Researcher: The target is a bleomycin resistance protein from a Rhodobiaceae bacterium: MSLTPTLRYGATMVPVRDVARSVDFYVLTLGFTVVFQAEDNSVANVHRGPVHIHLQACDDEDVLKVTAENIAVYIEVDGLDALWLEFSPRLSKLPQGSVRPPFDQPYGMREFHVKDLDGMLMFFGEEIAG

The starting nanobody, numbered sequentially along its chain, is: QVQLVESGGGLVQPGGSLRLSCAASGSVFNILAMGWYRQAPGEQRESVASMMSNGRTHYADSVKGRFTISRDNAKNTVALQMNSLKPEDTAVYYCHADIIVGGDLNEYWGQGTQVTVSS

Predicted starting complex, target first:
């Protein structure tokens, strides 16, 4: 028997204005599960399958702006249209411009896009067979 | 401000080859994809080949096996090697990039380079 090291998961650390509200968004809208949430809401860790997000409380508007304008998370999906059907009834509460429904990109991915509550762009994408 | 600069077009006989190059100018961090579209007179612009930042490539059926998109040695540069050219490949070829700017995915276009395949 040999011990082979494994990588268990990676996580994206994301600044948010309100950890509790962001937890509600990731759990109730995007179907994530809470791994850990500090009692003072300074941090919370959520995941769905191998996708881990660490939500960090941030009151620095410059940091929040830079993140929203420049950083994105790309999540590859098996069953993208099914995931869209799960999400779409919940997404109507989001501000206008926060959601782009499924479409085919010329680079061979079918995608939909969602901005989180602080404006960070999230791509959900599946490779188009062919 | 991001600009895309194409080069390498021209006139070639059927069966010939051309290599197009495109560079994105500026200090651009967030390029998700670069590629090539083409437009013949009276036709709609169509995707030809593209490469995602992760190296994944996609080709139009009409060019598969004949065209190859690759990264050039320079940062933020792609090349399109076009082999076994046919008269129906005649078009203006535009460099295209998908770039995250201001929290959105935006399209950027080059000025275009003419490719003409005729005997």
């Amino acid at each position: 028997m040999s011990l082979t090291p494994t990588l268990r998961y990676g996580a994206t650390m994301v600044p948010v204005r309100d950890v509790a509200r962001s937890v509600d968004f990731y759990v109730l809208t995007l179907g994530f599960t809470v791994v850990f949430q500090a009692e003072d809401n300074s941090v919370a860790n959520v995941h769905r399958g191998p996708v881990h997000i660490h939500l960090q409380a941030c009151d620095d508007e410059d940091v929040l702006k830079v993140t929203a304008e420049n950083i994105a998370v790309y999540i590859e999906v098996d069953g993208l249209d099914a995931l869209w059907l799960e999400f779409s009834p919940r997404l109507s509460k989001l501000p206008q411009g926060s959601v782009r429904p499924p479409f085919d990109q010329p680079y061979g991915m079918r995608e939909f896009h969602v901005k989180d509550l602080d404006g960070m762009l999230m791509f959900f994408g599946e490779e188009i067979a062919g | 401000q991001v600009q895309l600069v194409e080069s390498g077009g021209g006139l070639v006989q059927p069966g010939g080859s051309l290599r197009l190059s495109c560079a994105a100018s500026g200090s651009v961090f967030n390029i998700l994809a670069m590629g090539w579209y083409r437009q013949a007179p009276g036709e709609q612009r169509e995707s030809v080949a593209s490469m995602m930042s992760n190296g994944r490539t996609h080709y139009a059926d009409s060019v598969k096996g004949r065209f190859t998109i690759s990264r050039d040695n320079a940062k933020n540069t792609v090349a399109l090697q076009m082999n076994s050219l046919k008269p129906e490949d005649t078009a203006v070829y535009y460099c295209h990039a998908d770039i995250i700017v201001g929290g959105d995915l935006n399209e950027y276009w080059g000025q275009g380079t003419q490719v003409t395949v005729s005997s």

Modeller: All structures and outcomes here are computed predictions rather than laboratory measurements.

Researcher: Is this binder improved by G103V+L105I?

Modeller: It appears not; predicted binding worsens greatly. In the binder's CDR3, G103 makes a backbone hydrogen bond with target E69, and L105 rests against target F123. The variant has no reliable placement on the target. Both new residues branch close to the backbone, which might strain the loop, but either could be responsible.

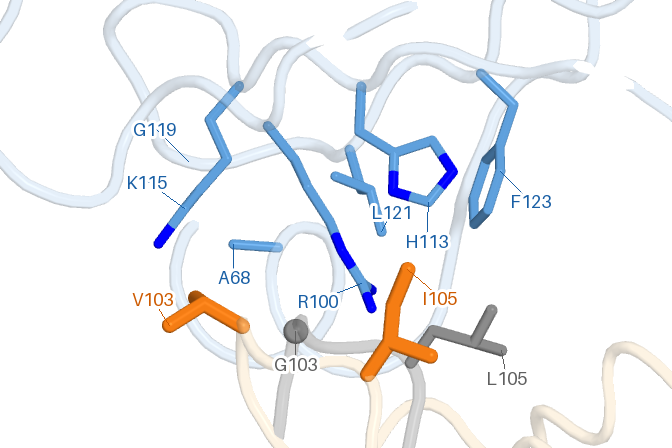
G103V+L105I near target A68, K115 and F123, with old side chains in gray, new ones in orange and target residues in blue. Throughout, dashed lines are the polar contacts of just the one model drawn; only those that persist from model to model count as bonds in the text.

Researcher: I'd welcome your opinion on whether R56D pushes affinity up or down.

Modeller: Down, and far down, in the prediction. Binder R56, in CDR2, forms salt bridges with target E76 and E127. With aspartate there, the binding arrangement becomes uncertain. Placing a negative charge beside these glutamates probably turns attraction into repulsion.

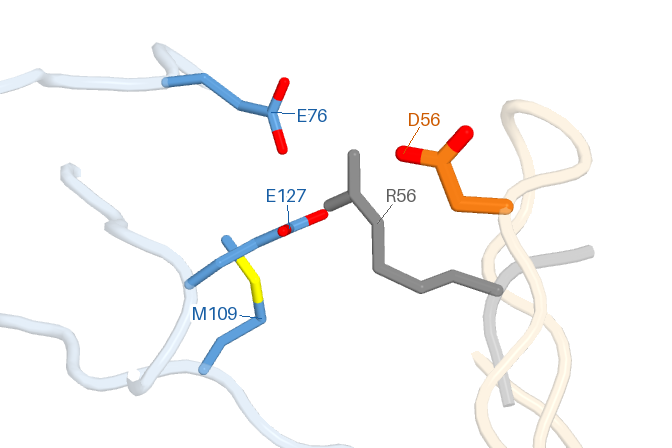
R56D with target E76, M109 and E127.

Researcher: Is G102P+L105Y likely to strengthen binding?

Modeller: No, it is predicted to weaken it severely, leaving no trustworthy picture of the complex. In the incumbent, still the starting design, G102 only grazes target E69 while L105 meets target F123. Proline could restrict the CDR3 backbone, and tyrosine could be too bulky, but their effects aren't separated.

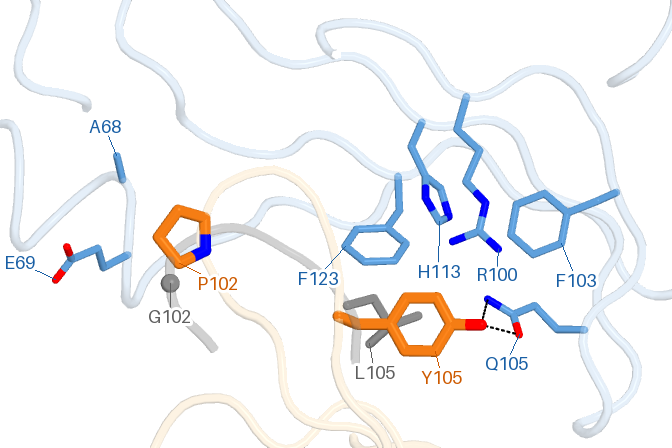
G102P+L105Y near target E69, H113 and F123.

Researcher: Does I100H+G102R reduce the binder's affinity?

Modeller: Yes, the prediction is a steep reduction, again without a dependable bound structure. Binder I100 normally lays its hydrophobic side chain against target F123. Histidine is more polar and may suit that ring less, while arginine at 102 sacrifices glycine's flexibility.

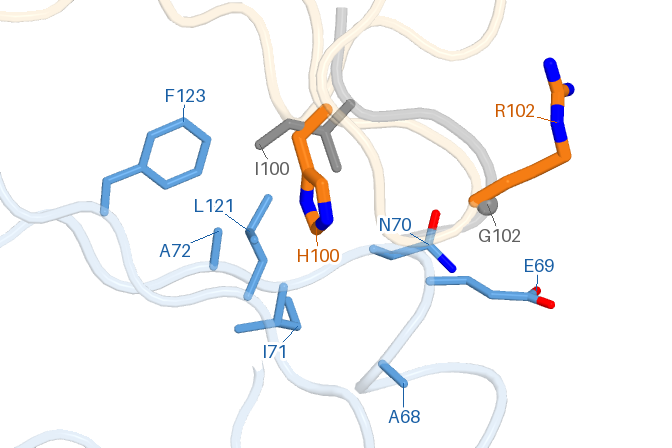
I100H+G102R near target E69, A72 and F123.

Researcher: Would N54S+V101K be a stronger or a weaker candidate?

Modeller: Stronger, by prediction, so it becomes the incumbent. In CDR2, N54 brushes target E76, whereas serine has no consistent contact. In CDR3, valine and lysine at 101 both merely skim target E69. Elsewhere, binder G103 gains a backbone hydrogen bond to target K115, and binder S50 loses its bond to the backbone of target P106. Lysine may complement the nearby acidic residue, but no salt bridge appears, and the contacts don't clearly explain the gain.

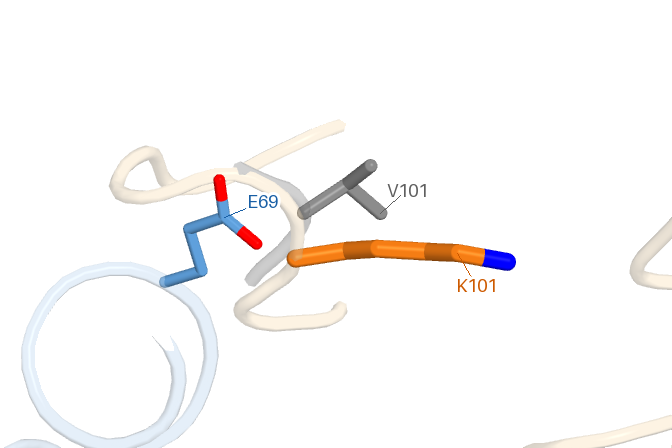
V101K beside target E69.

Researcher: Is the incumbent improved by R56K+D98F?

Modeller: It appears so; predicted binding improves, and both changes carry forward. Lysine at 56 preserves the salt bridges to target E76 and E127. In CDR3, D98 lies against target Y107, and phenylalanine reaches target P106 as well. An aromatic ring plausibly suits proline and tyrosine rings better than a carboxylate does, though neither change is tested alone.

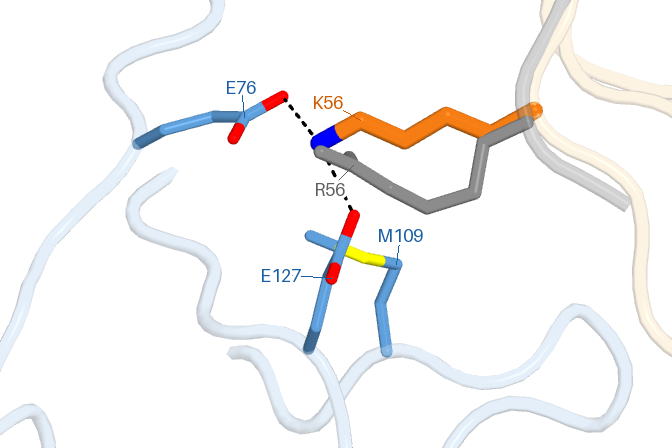
R56K with target E76, M109 and E127.

Researcher: In your opinion, does L32Y push affinity up or down?

Modeller: Sharply down, the prediction says. Binder L32, in CDR1, nestles against target Y74 and F123 in the incumbent. Tyrosine keeps Y74 but exchanges F123 for Y107. I infer that leucine fits among these aromatic residues in a way that a longer, rigid ring cannot.

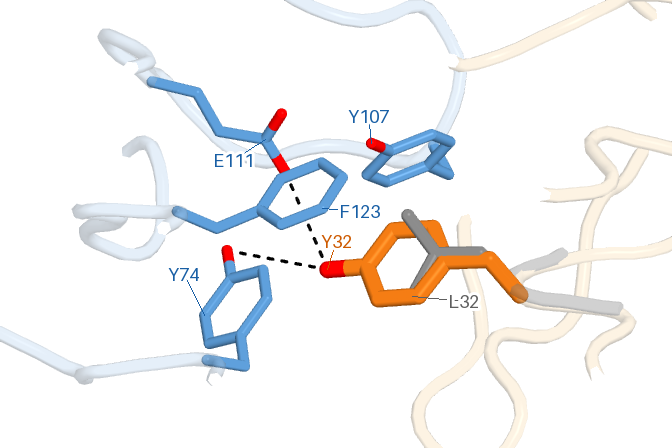
L32Y among target Y74, Y107 and F123.

Researcher: Is A33V likely to strengthen binding?

Modeller: Yes, that is the prediction, and V33 joins the incumbent. Both alanine and valine at this CDR1 position touch target Y107. Valine's extra methyl groups probably cover the ring more fully. The gain comes even though the binder's framework residue Y37 loses contact with target P106.

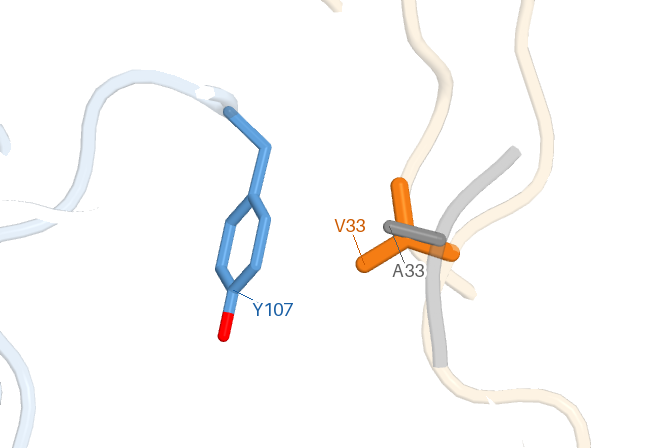
A33V against target Y107.

Researcher: Does N30T+H58M reduce affinity?

Modeller: Yes, predicted affinity falls. In CDR1, threonine keeps the hydrogen bond that N30 makes to the backbone of target N70. In CDR2, H58 lies across target Y107 and G108, while methionine reaches only Y107. A flat ring may fit this target loop better, although threonine could also contribute to the loss.

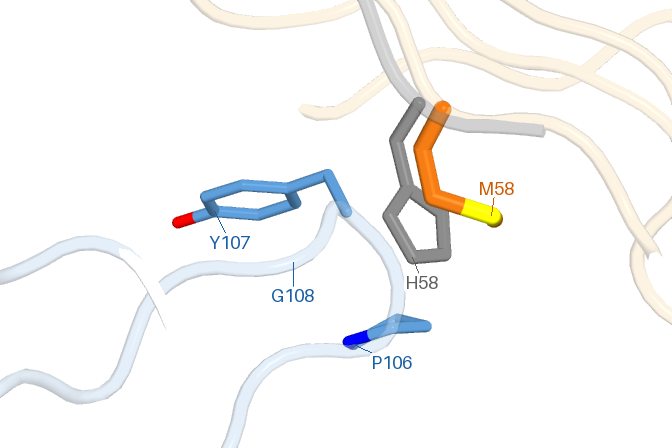
H58M beside target P106, Y107 and G108.

Researcher: Would V33A+G102S be a stronger or a weaker candidate?

Modeller: Weaker, as modelled. Alanine at 33 still touches target Y107. In this incumbent, G102 makes a backbone hydrogen bond with target E69, and serine retains it. The contacts therefore reveal little, but the result agrees with the earlier preference for valine at 33. Serine's own effect is unresolved.

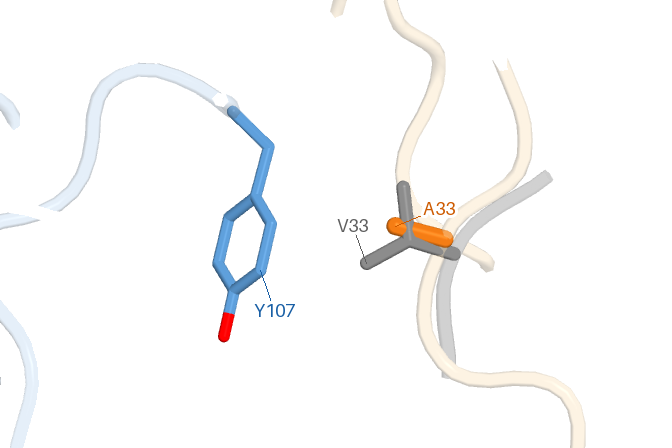
V33A against target Y107.

Researcher: Is the binder improved by I100M+G102E?

Modeller: It appears not; modelled binding worsens. Binder I100 now sits against target N70, A72 and F123, whereas methionine keeps A72 and picks up L121, losing the others. Glutamate at 102 preserves the backbone bond with target E69 but brings like charges near each other. Either the altered fit or repulsion could account for the decline.

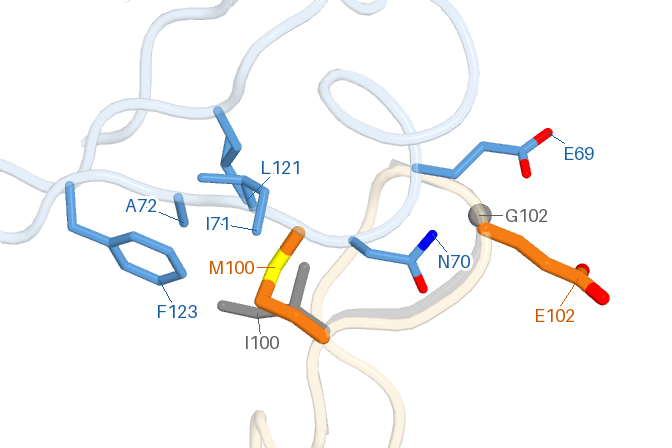
I100M+G102E near target E69, A72, L121 and F123.

Researcher: What is your view on whether F29G+I100R pushes affinity up or down?

Modeller: Down by a wide margin, with no credible bound arrangement predicted. Binder F29, in CDR1, normally leans on target I71, and glycine removes that ring entirely. Arginine at 100 brings charge to the largely nonpolar patch around target A72 and F123. Both could cost hydrophobic contact.

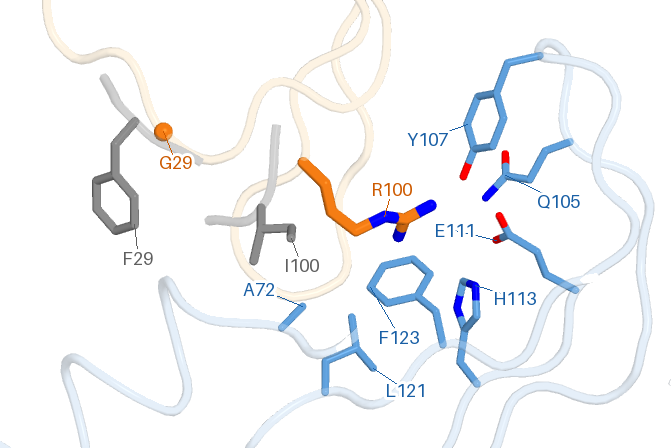
F29G+I100R near target A72, L121 and F123.

Researcher: Is S50Y likely to strengthen binding?

Modeller: No, it is predicted to be about neutral, so the incumbent keeps serine. Binder S50, in CDR2, hardly reaches target Y107, while tyrosine settles against both P106 and Y107. Binder F98 already covers those residues, so perhaps another ring adds little.

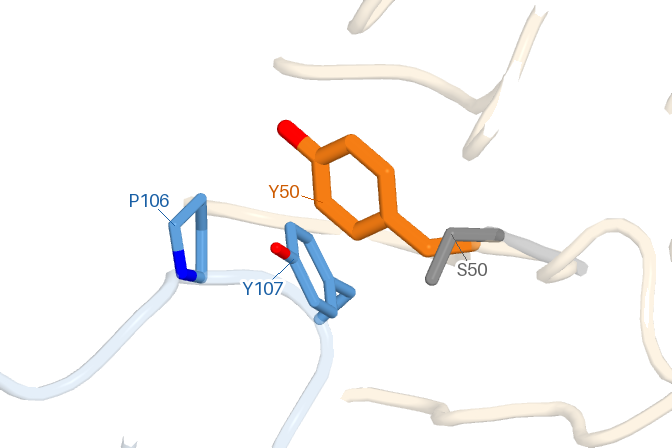
S50Y beside target P106 and Y107.

Researcher: Does F29L+I100E reduce affinity?

Modeller: Yes, the computed reduction is large. Leucine at 29 fails to maintain phenylalanine's contact with target I71. Glutamate at 100 keeps target A72 and F123 and trades N70 for L121, placing a charge among nonpolar side chains, which is probably costly. Binder G103 also loses its backbone bond with target E69. Binder Y37 regains target P106, apparently without making up for these losses.

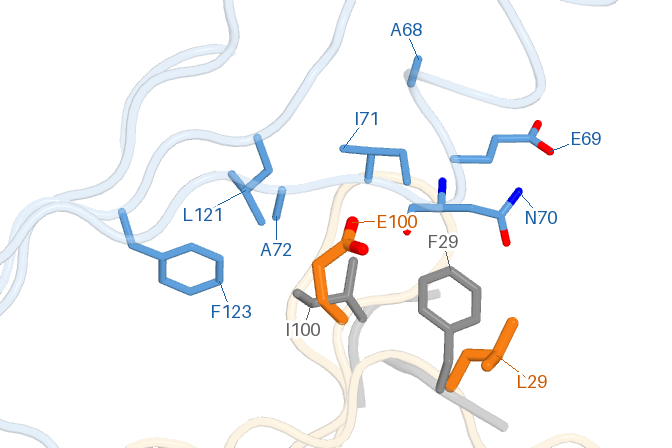
F29L+I100E near target I71, A72, L121 and F123.

Researcher: Would S50G+G103S be a stronger or a weaker candidate?

Modeller: Far weaker in the prediction, and its position on the target is uncertain. Binder S50 has little contact to lose, but the backbone of G103 bonds to target E69 and K115. Since the candidate containing G103V also fares badly, the loop may need glycine's freedom here. That remains an inference, because each comes with another change.

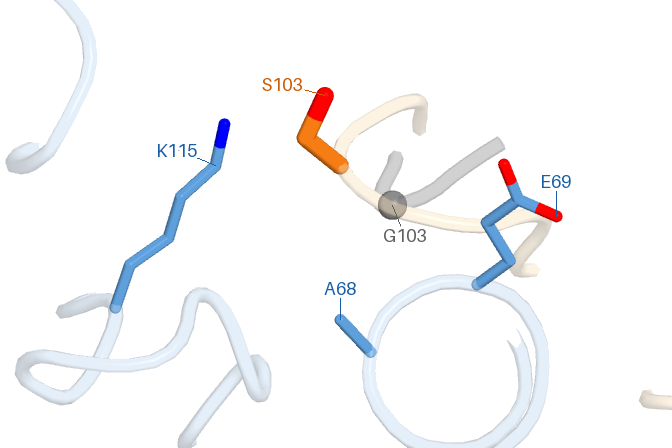
G103S near target A68, E69 and K115.

Researcher: Which design comes out best overall?

Modeller: The one carrying A33V+N54S+R56K+D98F+V101K, which is predicted to bind far better than the start, with a confidently modelled interface: QVQLVESGGGLVQPGGSLRLSCAASGSVFNILVMGWYRQAPGEQRESVASMMSSGKTHYADSVKGRFTISRDNAKNTVALQMNSLKPEDTAVYYCHAFIIKGGDLNEYWGQGTQVTVSS

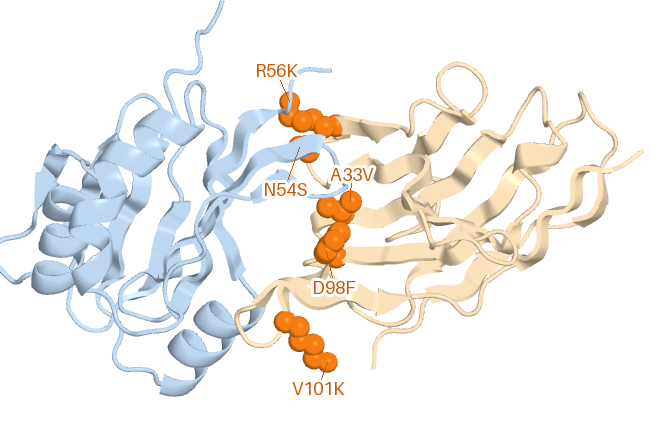
The final complex, with the target pale blue, the binder pale orange and side chains that differ from the start as orange spheres.

Researcher: What does this target want from a binder?

Modeller: The predictions favor close, mostly hydrophobic coverage of its aromatic residues. Binder V33, M52, H58 and F98 gather around target Y107, L32 fits against target Y74 and F123, and I100 and L105 add to the contact with F123. Binder F29 supplies a ring for target I71. Size seems to matter: valine beats alanine at 33, leucine far outdoes tyrosine at 32, and tyrosine at 50 brings no evident benefit.

The favored polar contacts are a positive side chain at binder 56 for target E76 and E127, a salt bridge from binder D104 to target K115, and a hydrogen bond from binder N30 to the backbone of target N70. Binder G102 and G103 present their backbone to target E69, with G103 also bonding to target K115.

The predictions argue most directly against aspartate at 56 and tyrosine at 32. They also discourage charge at 100, shrinking F29, and replacing either of those CDR3 glycines, though that evidence comes entirely from paired changes.